# Designing a nanobody against a DUF982 protein

The target is a DUF982 domain-containing protein from Phyllobacterium.

Target sequence: MKREPKFEPLRSSIMENVHFRSVTVESLFPDRLRTIASVAEAAEFLLNEWPGKRGRLHGLAQLACLEAMDGSATGDMARSVFIEAAKEADIYVEGSIASTMIPGQ

Starting nanobody, numbered sequentially along the chain: QVQLVESGGGLVQAGGSLRLSCTASGRTVSNFFIAWFRQAPGKEREFLATVALKTGTTYYMDSVKGRFTISRDKGKNTVYLQMDSLKPEDTAVYYCTAVRFRGDFLEYWGQGTQVTVSS

Here is the predicted structure of the unmutated complex.
């Protein structure tokens, strides 16, 4: 069985973890929800805990987390791309949708 | 307004090497990340590696680390993916993308270049 690729977000030694308003997603366990509230948590979930389809937006969300930890993007942007990846994989929990899809509300 | 052109794909025997190029044209991309993805038939698109064009900082997924090297041409909007020790499982269409994560999410994709590794 082939080893799955791993993302190395923990190598950003200068940048602190960036927090954001939480996002709720389905976990690997069908009856358990996962609450993600930071870029580091999102990166870890994308890499090691992702239960759904790994499409185009999964990879772009990994990049957005990298850019946020590098200081080149905001935590809010990483959160937004993470939500879009979660929607692509059909694991996004609707309780978060209204607050996250309309910036400035 | 950013156009990306990949080149350098082709047929190569296992253990061989290829260098892919991704040239960005149009507006400046100095604040973009350039990334390489691949998609094998029947598989999901897989992120491989990225470079921040401003800083030169690179990241690699474990599946390609040590075999693939991403680099950039100073003063030009060209990024390279050097692929060494190629294996049949590296057979895929390889895409470059230029991304900038701001208030507006910007993503640009090339058309892809085929890499086929025969045993």
């Amino acid at each position: 069985m082939k080893r799955e690729p791993k993302f190395e977000p923990l190598r950003s030694s200068i940048m602190e973890n960036v927090h954001f308003r939480s996002v709720t997603v389905e976990s690997l366990f069908p009856d358990r929800l996962r609450t993600i509230a930071s870029v580091a948590e999102a990166a870890e979930f994308l890499l090691n805990e992702w239960p759904g389809k790994r499409g185009r937006l999964h990879g772009l969300a990994q990049l957005a987390c990298l850019e946020a930890m590098d200081g080149s993007a905001t935590g809010d942007m990483a959160r937004s791309v993470f939500i879009e990846a979660a929607k692509e994989a059909d694991i996004y929990v609707e309780g978060s949708i209204a607050s996250t899809m309309i910036p400035g509300q | 307004q950013v156009q990306l052109v990949e080149s350098g794909g082709g047929l190569v025997q296992a253990g061989g090497s290829l260098r892919l190029s991704c040239t960005a044209s149009g507006r400046t991309v100095s604040n973009f990340f350039i990334a390489w993805f691949r998609q094998a038939p029947g598989k999901e698109r897989e992120f491989l590696a990225t470079v921040a064009l401003k800083t030169g900082t690179t990241y690699y997924m474990d599946s390609v680390k040590g075999r693939f090297t991403i680099s950039r041409d100073k003063g030009k909007n060209t990024v390279y993916l050097q692929m060494d020790s190629l294996k049949p499982e590296d057979t895929a269409v390889y895409y470059c993308t230029a991304v900038r994560f701001r208030g507006d999410f910007l993503e640009y994709w090339g058309q892809g270049t085929q890499v086929t590794v025969s045993s």

Every structure and binding outcome here is computed, not measured.

## The CDR3 loop

What happens to binding if we make the nanobody edit E107W? Prediction: it gets much weaker. In the baseline, our best design so far, E107 forms a salt bridge with the target's R56. Tryptophan cannot supply that negative charge, and the mutant has no reliable bound structure.

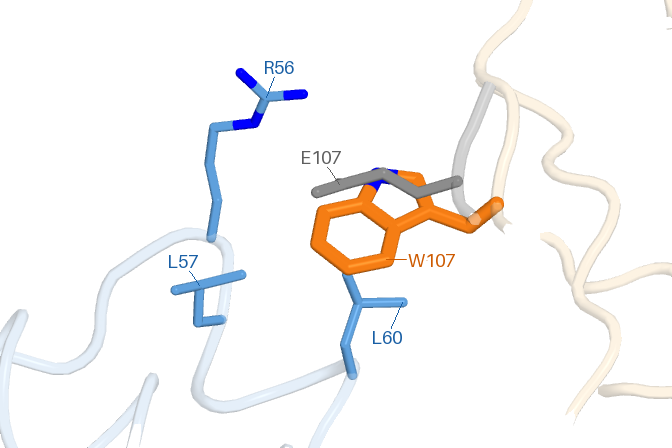
E107W near the target's R56, L57 and L60, with the old side chain gray, the new one orange and target residues blue. Only one of the repeated predictions is pictured each time, with dashes for its possible hydrogen bonds; the description keeps to bonds found in a majority of the models.

Is the F101E mutant a tighter or a looser binder than the baseline? Prediction: far looser. F101 rests against the target's L60, L63, A64, E67, M77 and V81, a mostly hydrophobic patch. No dependable pose emerges with glutamate, probably because burying a charge there, beside another acid, is costly.

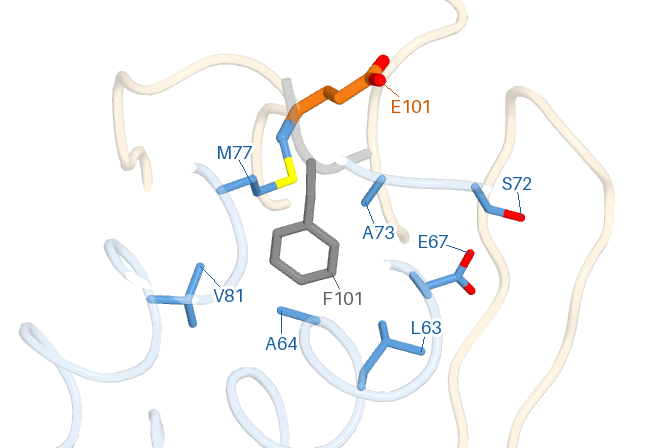
F101E with the target's L63, A64, E67, M77 and V81.

## CDR2 and CDR3 along the target's helical face

Is L53T harmful or helpful? Prediction: helpful, apparently. The binder's L53 has no stable contact, and threonine only grazes the target's E67, D70 and S72. The pose shifts, though: the binder's T55 gains a hydrogen bond to target D70 and its F37 reaches target L60, while a few other contacts lapse. A small polar residue may let CDR2 settle against this polar surface. This mutant becomes the baseline.

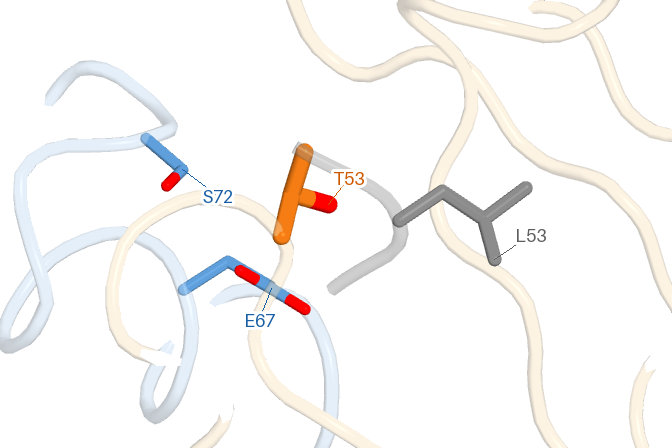
L53T near the target's E67 and S72, with the old binder laid onto the new pose.

What happens if we try E107W on this new baseline? Prediction: binding again weakens sharply. The salt bridge to the target's R56 is removed and no credible pose appears, so the CDR2 edit does not make up for it.

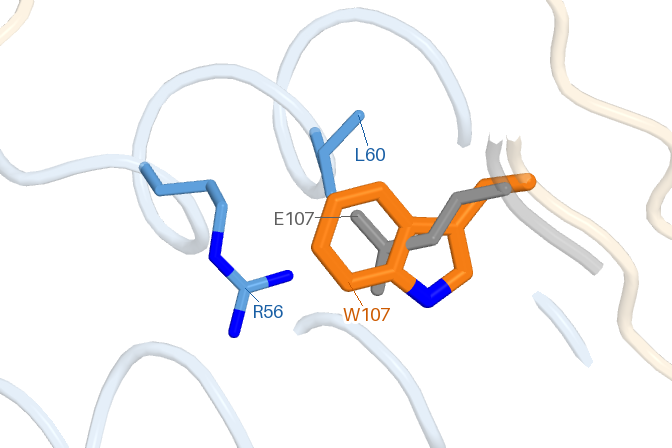
E107W laid onto the earlier design's pose, near the target's R56 and L60.

Does V51N bind more tightly or more loosely? Prediction: neither; affinity about matches the baseline. Valine and asparagine both just brush the target's E67. The binder's T53 gains a backbone hydrogen bond to that glutamate and its V99 meets target L63, without a net benefit. We keep valine.

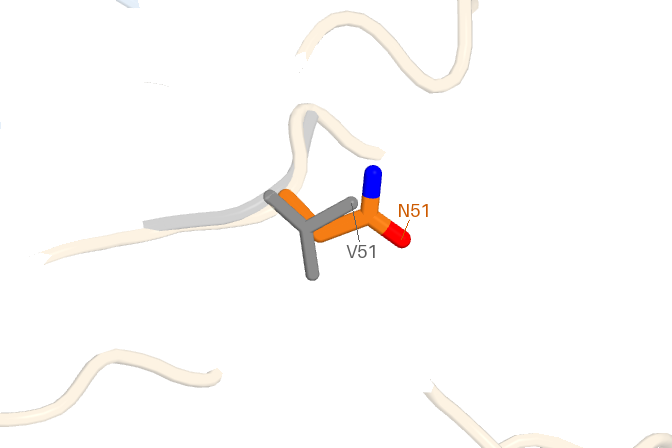
V51N, with no target residue close enough to be drawn.

Are T50M and F101I together harmful or helpful? Prediction: very harmful, apparently. The binder's T50 and F101 both touch the target's L63, and F101 also covers A64, M77 and V81. The mutant cannot be placed with confidence. Methionine might crowd the interface, or isoleucine might underfill the ring's space, but we cannot separate the two.

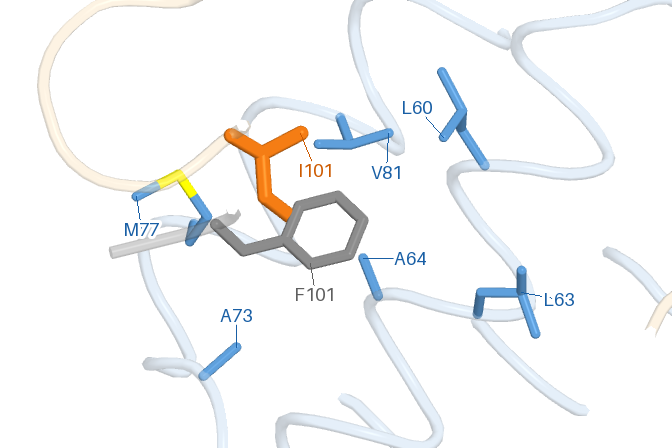
F101I with the target's L63, A64, M77 and V81.

What does Y59N do to binding? Prediction: it gets weaker. Both side chains touch the target's L66, but a small amide probably covers a leucine less well than an aromatic ring does. Despite some new packing elsewhere, the binder's T55 loses its hold on target D70, and its A35 leaves target L63.

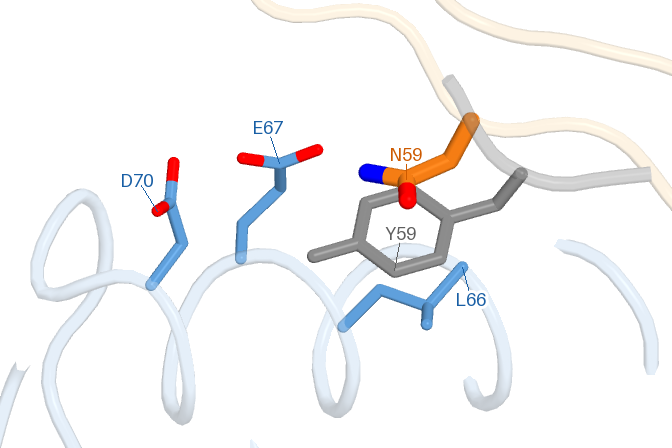
Y59N with the target's L66, E67 and D70.

Is the E107R mutant tighter or looser than the baseline? Prediction: much looser. The acid that pairs with the target's R56 becomes another positive charge. The two arginines would be expected to repel, and no convincing complex results.

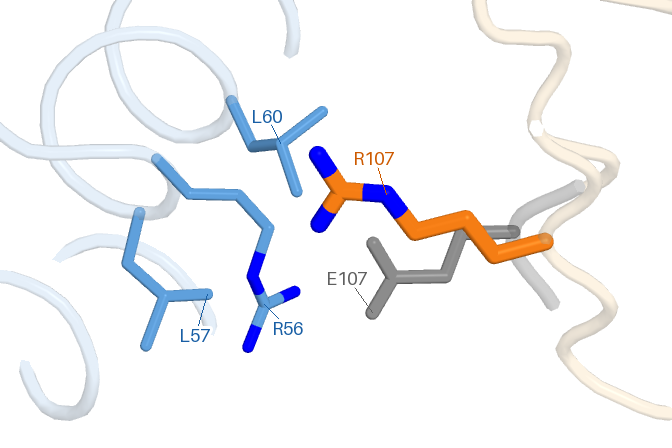
E107R laid onto the earlier design's pose, near the target's R56, L57 and L60.

## Around the target's E67 and D70

Does A52M hurt or help? Prediction: it appears to help. Alanine touches only the target's D70, whereas methionine also reaches L66. Next door, the binder's T53 now hydrogen bonds to target E67 through both backbone and side chain. The longer hydrophobic residue plausibly fills a gap and steadies the loop. We carry A52M into the baseline.

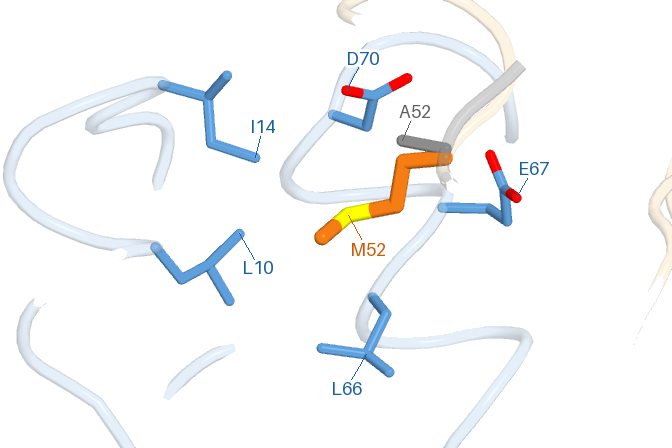
A52M with the target's L66, E67 and D70, the old binder laid onto the new pose.

What happens to binding with F33N? Prediction: nothing really; it is roughly unchanged. The binder's F33 lies against the target's E67, S72 and A73, and asparagine trades that packing for a hydrogen bond to E67. The ring seems dispensable here, but the baseline stays as it is.

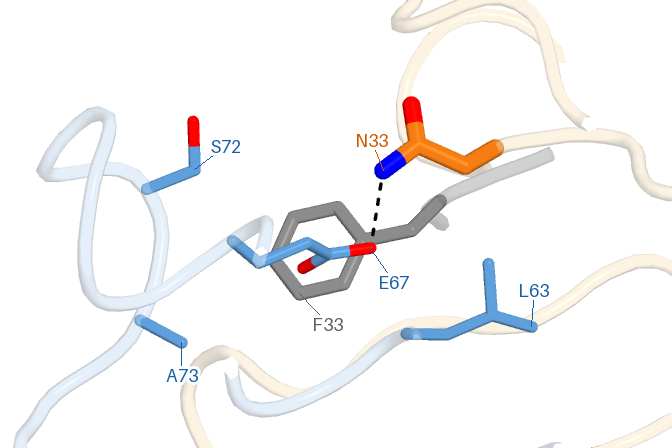
F33N with the target's E67, S72 and A73.

With T55K and F101L, is the mutant tighter or looser? Prediction: neither; it is level with the baseline. Like threonine, the binder's K55 hydrogen bonds to the target's D70, and it adds a salt bridge there and a contact with S13. Its L101 keeps target A64 and M77 and picks up E67 and A73, but loses L63 and V81. A gain may be cancelling a loss, or both edits may be neutral. Neither is kept.

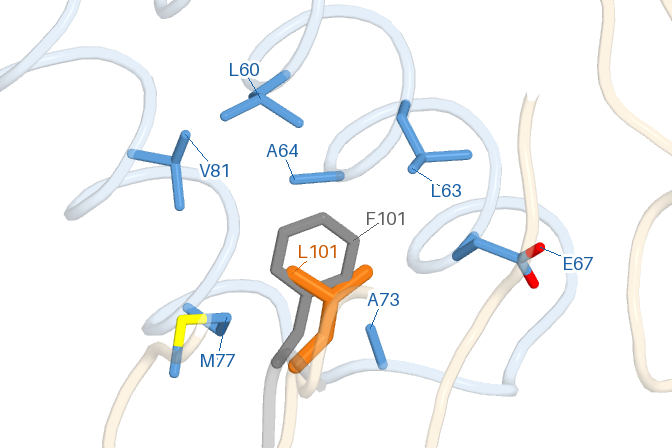
F101L with the target's L63, A64, E67, A73, M77 and V81.

Is the pair F33Y and T50R harmful or helpful? Prediction: strongly harmful, apparently. The binder's Y33 adds hydrogen bonds to the target's E67 and S72. Its R50 keeps threonine's contact with target L63, reaches L66 and forms salt bridges with E67 and D70. These attractive contacts do not explain the result. Burying a bulky charge beside the leucines may be costly, and the binder's A35 does lose target L63, but neither edit is tested alone.

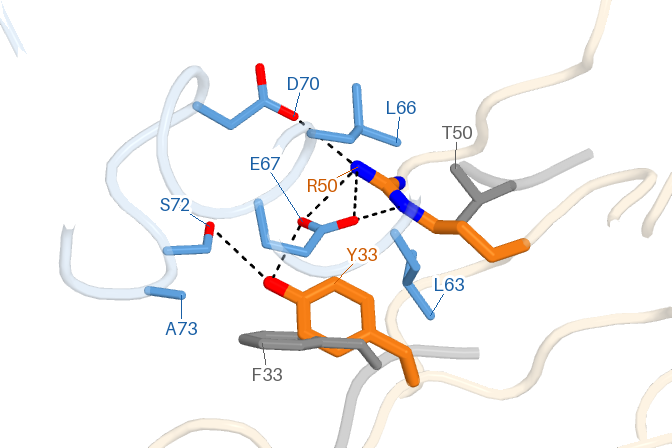
F33Y and T50R with the target's L63, L66, E67, D70 and S72.

What if we go with M52S? Prediction: binding gets far weaker. Serine hydrogen bonds to the target's D70 but gives up methionine's packing against L66 and D70. The binder's T53 also loses its hydrogen bonds to target E67. This mirrors A52M and suggests that hydrophobic reach is worth more here than one polar contact.

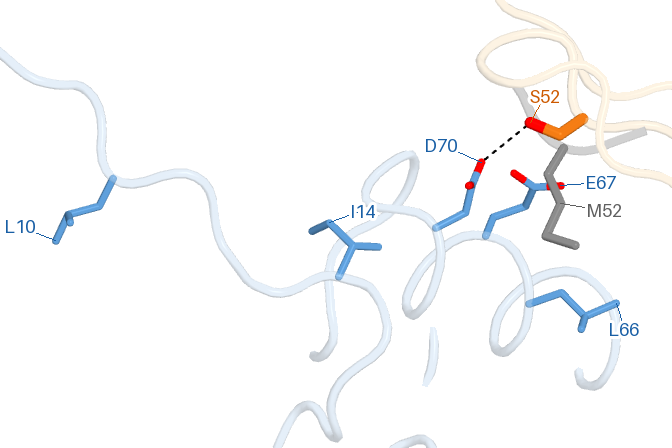
M52S with the target's L66, E67 and D70.

## Across the three loops

Is E107L a tighter or a looser binder? Prediction: looser by a wide margin. Leucine finds the target's L60, but the salt bridge to R56 is gone, and the binder's W109 comes away from both residues. Aromatic, basic and aliphatic replacements have now all fared badly, which points to the negative charge itself.

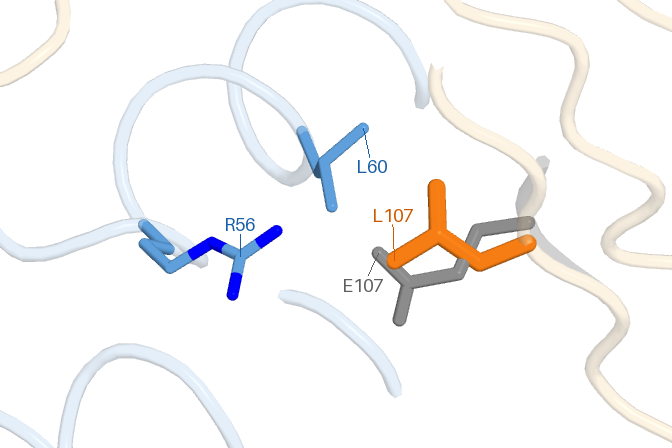
E107L with the target's R56 and L60.

Do F33P and G56S together hurt or help? Prediction: they seem to help. The binder's P33 keeps the contact with the target's E67 but drops S72 and A73, while its position 56 makes no lasting contact as glycine or serine. Its T53 gains a backbone hydrogen bond to target D70 and packs against S72, and F101 reaches target E67. Removing the ring may make room, or either edit may stiffen a loop, so the credit stays with the pair. Both enter the baseline.

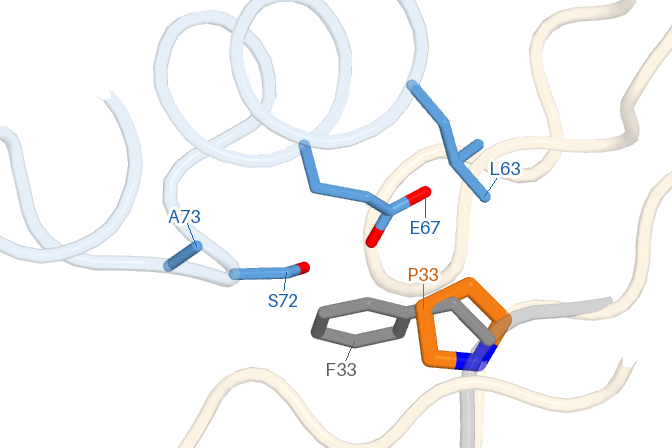
F33P with the target's L63, E67, S72 and A73.

What does M52L do to binding? Prediction: very little. Leucine preserves methionine's contacts with the target's L66 and D70 and adds E67, while the binder's F101 slips off target V81. Either sizeable hydrophobic side chain seems to serve, and methionine stays.

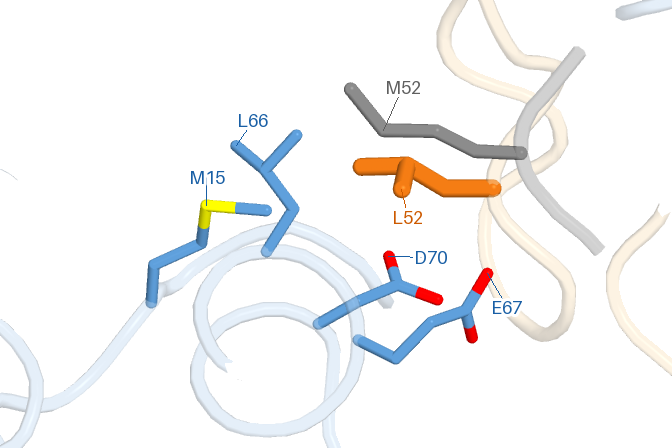
M52L with the target's L66, E67 and D70.

Is the mutant with Y59L and F101L tighter or looser than the baseline? Prediction: looser. The binder's L59 still touches the target's L66, but its L101 no longer reaches target L63 or V81. Its T53 also loses the backbone bond to target D70. Two rings are replaced by smaller side chains at once, so we cannot say which costs more.

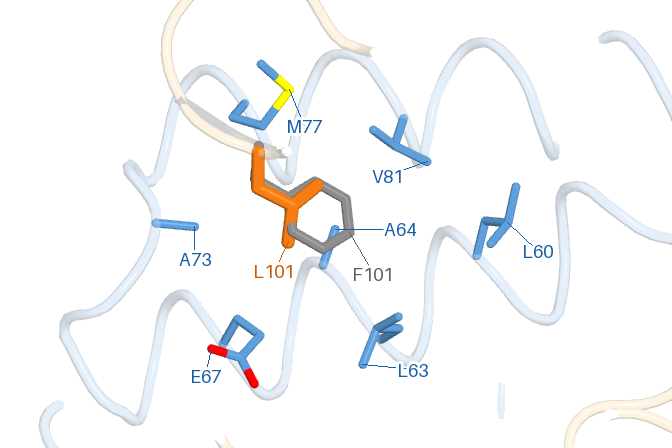
F101L with the target's L63, A64, A73, M77 and V81.

Are Y59R and T97Q harmful or helpful? Prediction: markedly harmful, apparently. The binder's R59 stays on the target's L66, and its Q97 skims target L60 and L63, where threonine skimmed only L60. Its F47 loses target L66, its E44 loses target R54, and its T53 loses the backbone bond to target D70. Charged or polar groups may sit poorly beside these leucines, though the blame cannot be divided.

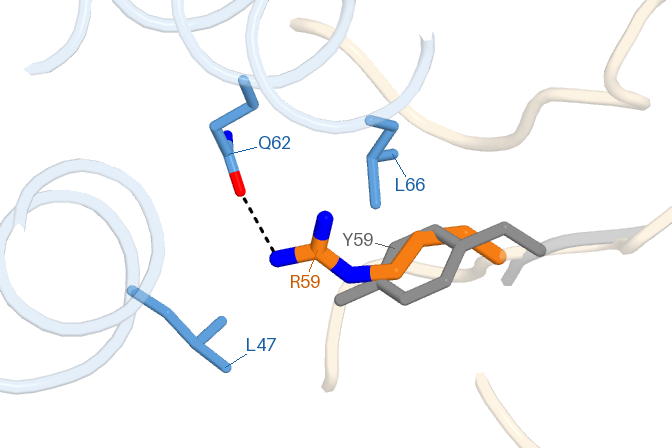
Y59R with the target's L47, Q62 and L66.

What happens to binding with K54Q? Prediction: it stays about the same. The binder's residue 54 hydrogen bonds to the target's D70 and S72 through its backbone, which glutamine preserves while adding some packing against D70. That probably explains why the swap matters so little. Lysine stays.

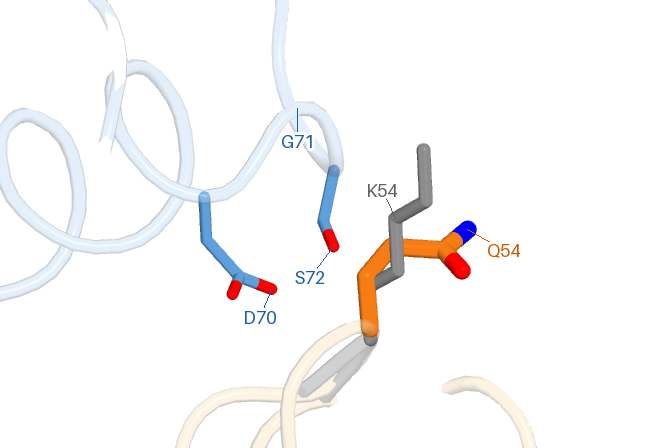
K54Q with the target's D70, G71 and S72.

## The whole interface

The best design carries F33P, A52M, L53T and G56S. Its interface is modelled with confidence, and it is predicted to bind far better than the starting nanobody.

Final sequence: QVQLVESGGGLVQAGGSLRLSCTASGRTVSNFPIAWFRQAPGKEREFLATVMTKTSTTYYMDSVKGRFTISRDKGKNTVYLQMDSLKPEDTAVYYCTAVRFRGDFLEYWGQGTQVTVSS

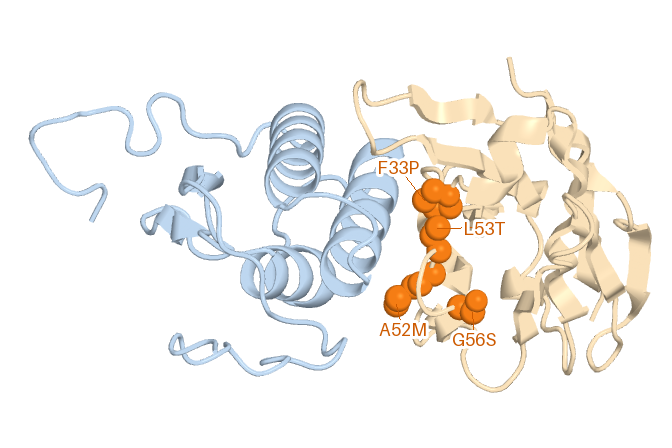
The final complex, with the target pale blue, the binder pale orange and the side chains that differ from the start as orange spheres.

So what does this target want from a binder? The predictions favor an acid at binder position 107 to pair with the target's R56, with W109 packed alongside. They favor hydrophobic cover for the target's helices: F101 on the patch formed by L63, A64, M77 and V81, with F105, F37 and F47 also in contact in the final model. Against target L66, they favor tyrosine at binder position 59 and methionine or leucine at 52.

At the target's polar E67, D70 and S72, the predictions favor a CDR2 that hydrogen bonds closely, using threonine at 53 and the backbone of 53 to 55. Binder positions 33, 51 and 54 tolerate some change, and proline at 33 is favored in combination with serine at 56.

They argue against removing the acid at 107, placing one at 101, or putting a small polar residue at 52 or 59. Larger residues at 50 also look risky, although they appear only in paired edits. Extra salt bridges to the target's E67 and D70 are no guarantee of better predicted binding.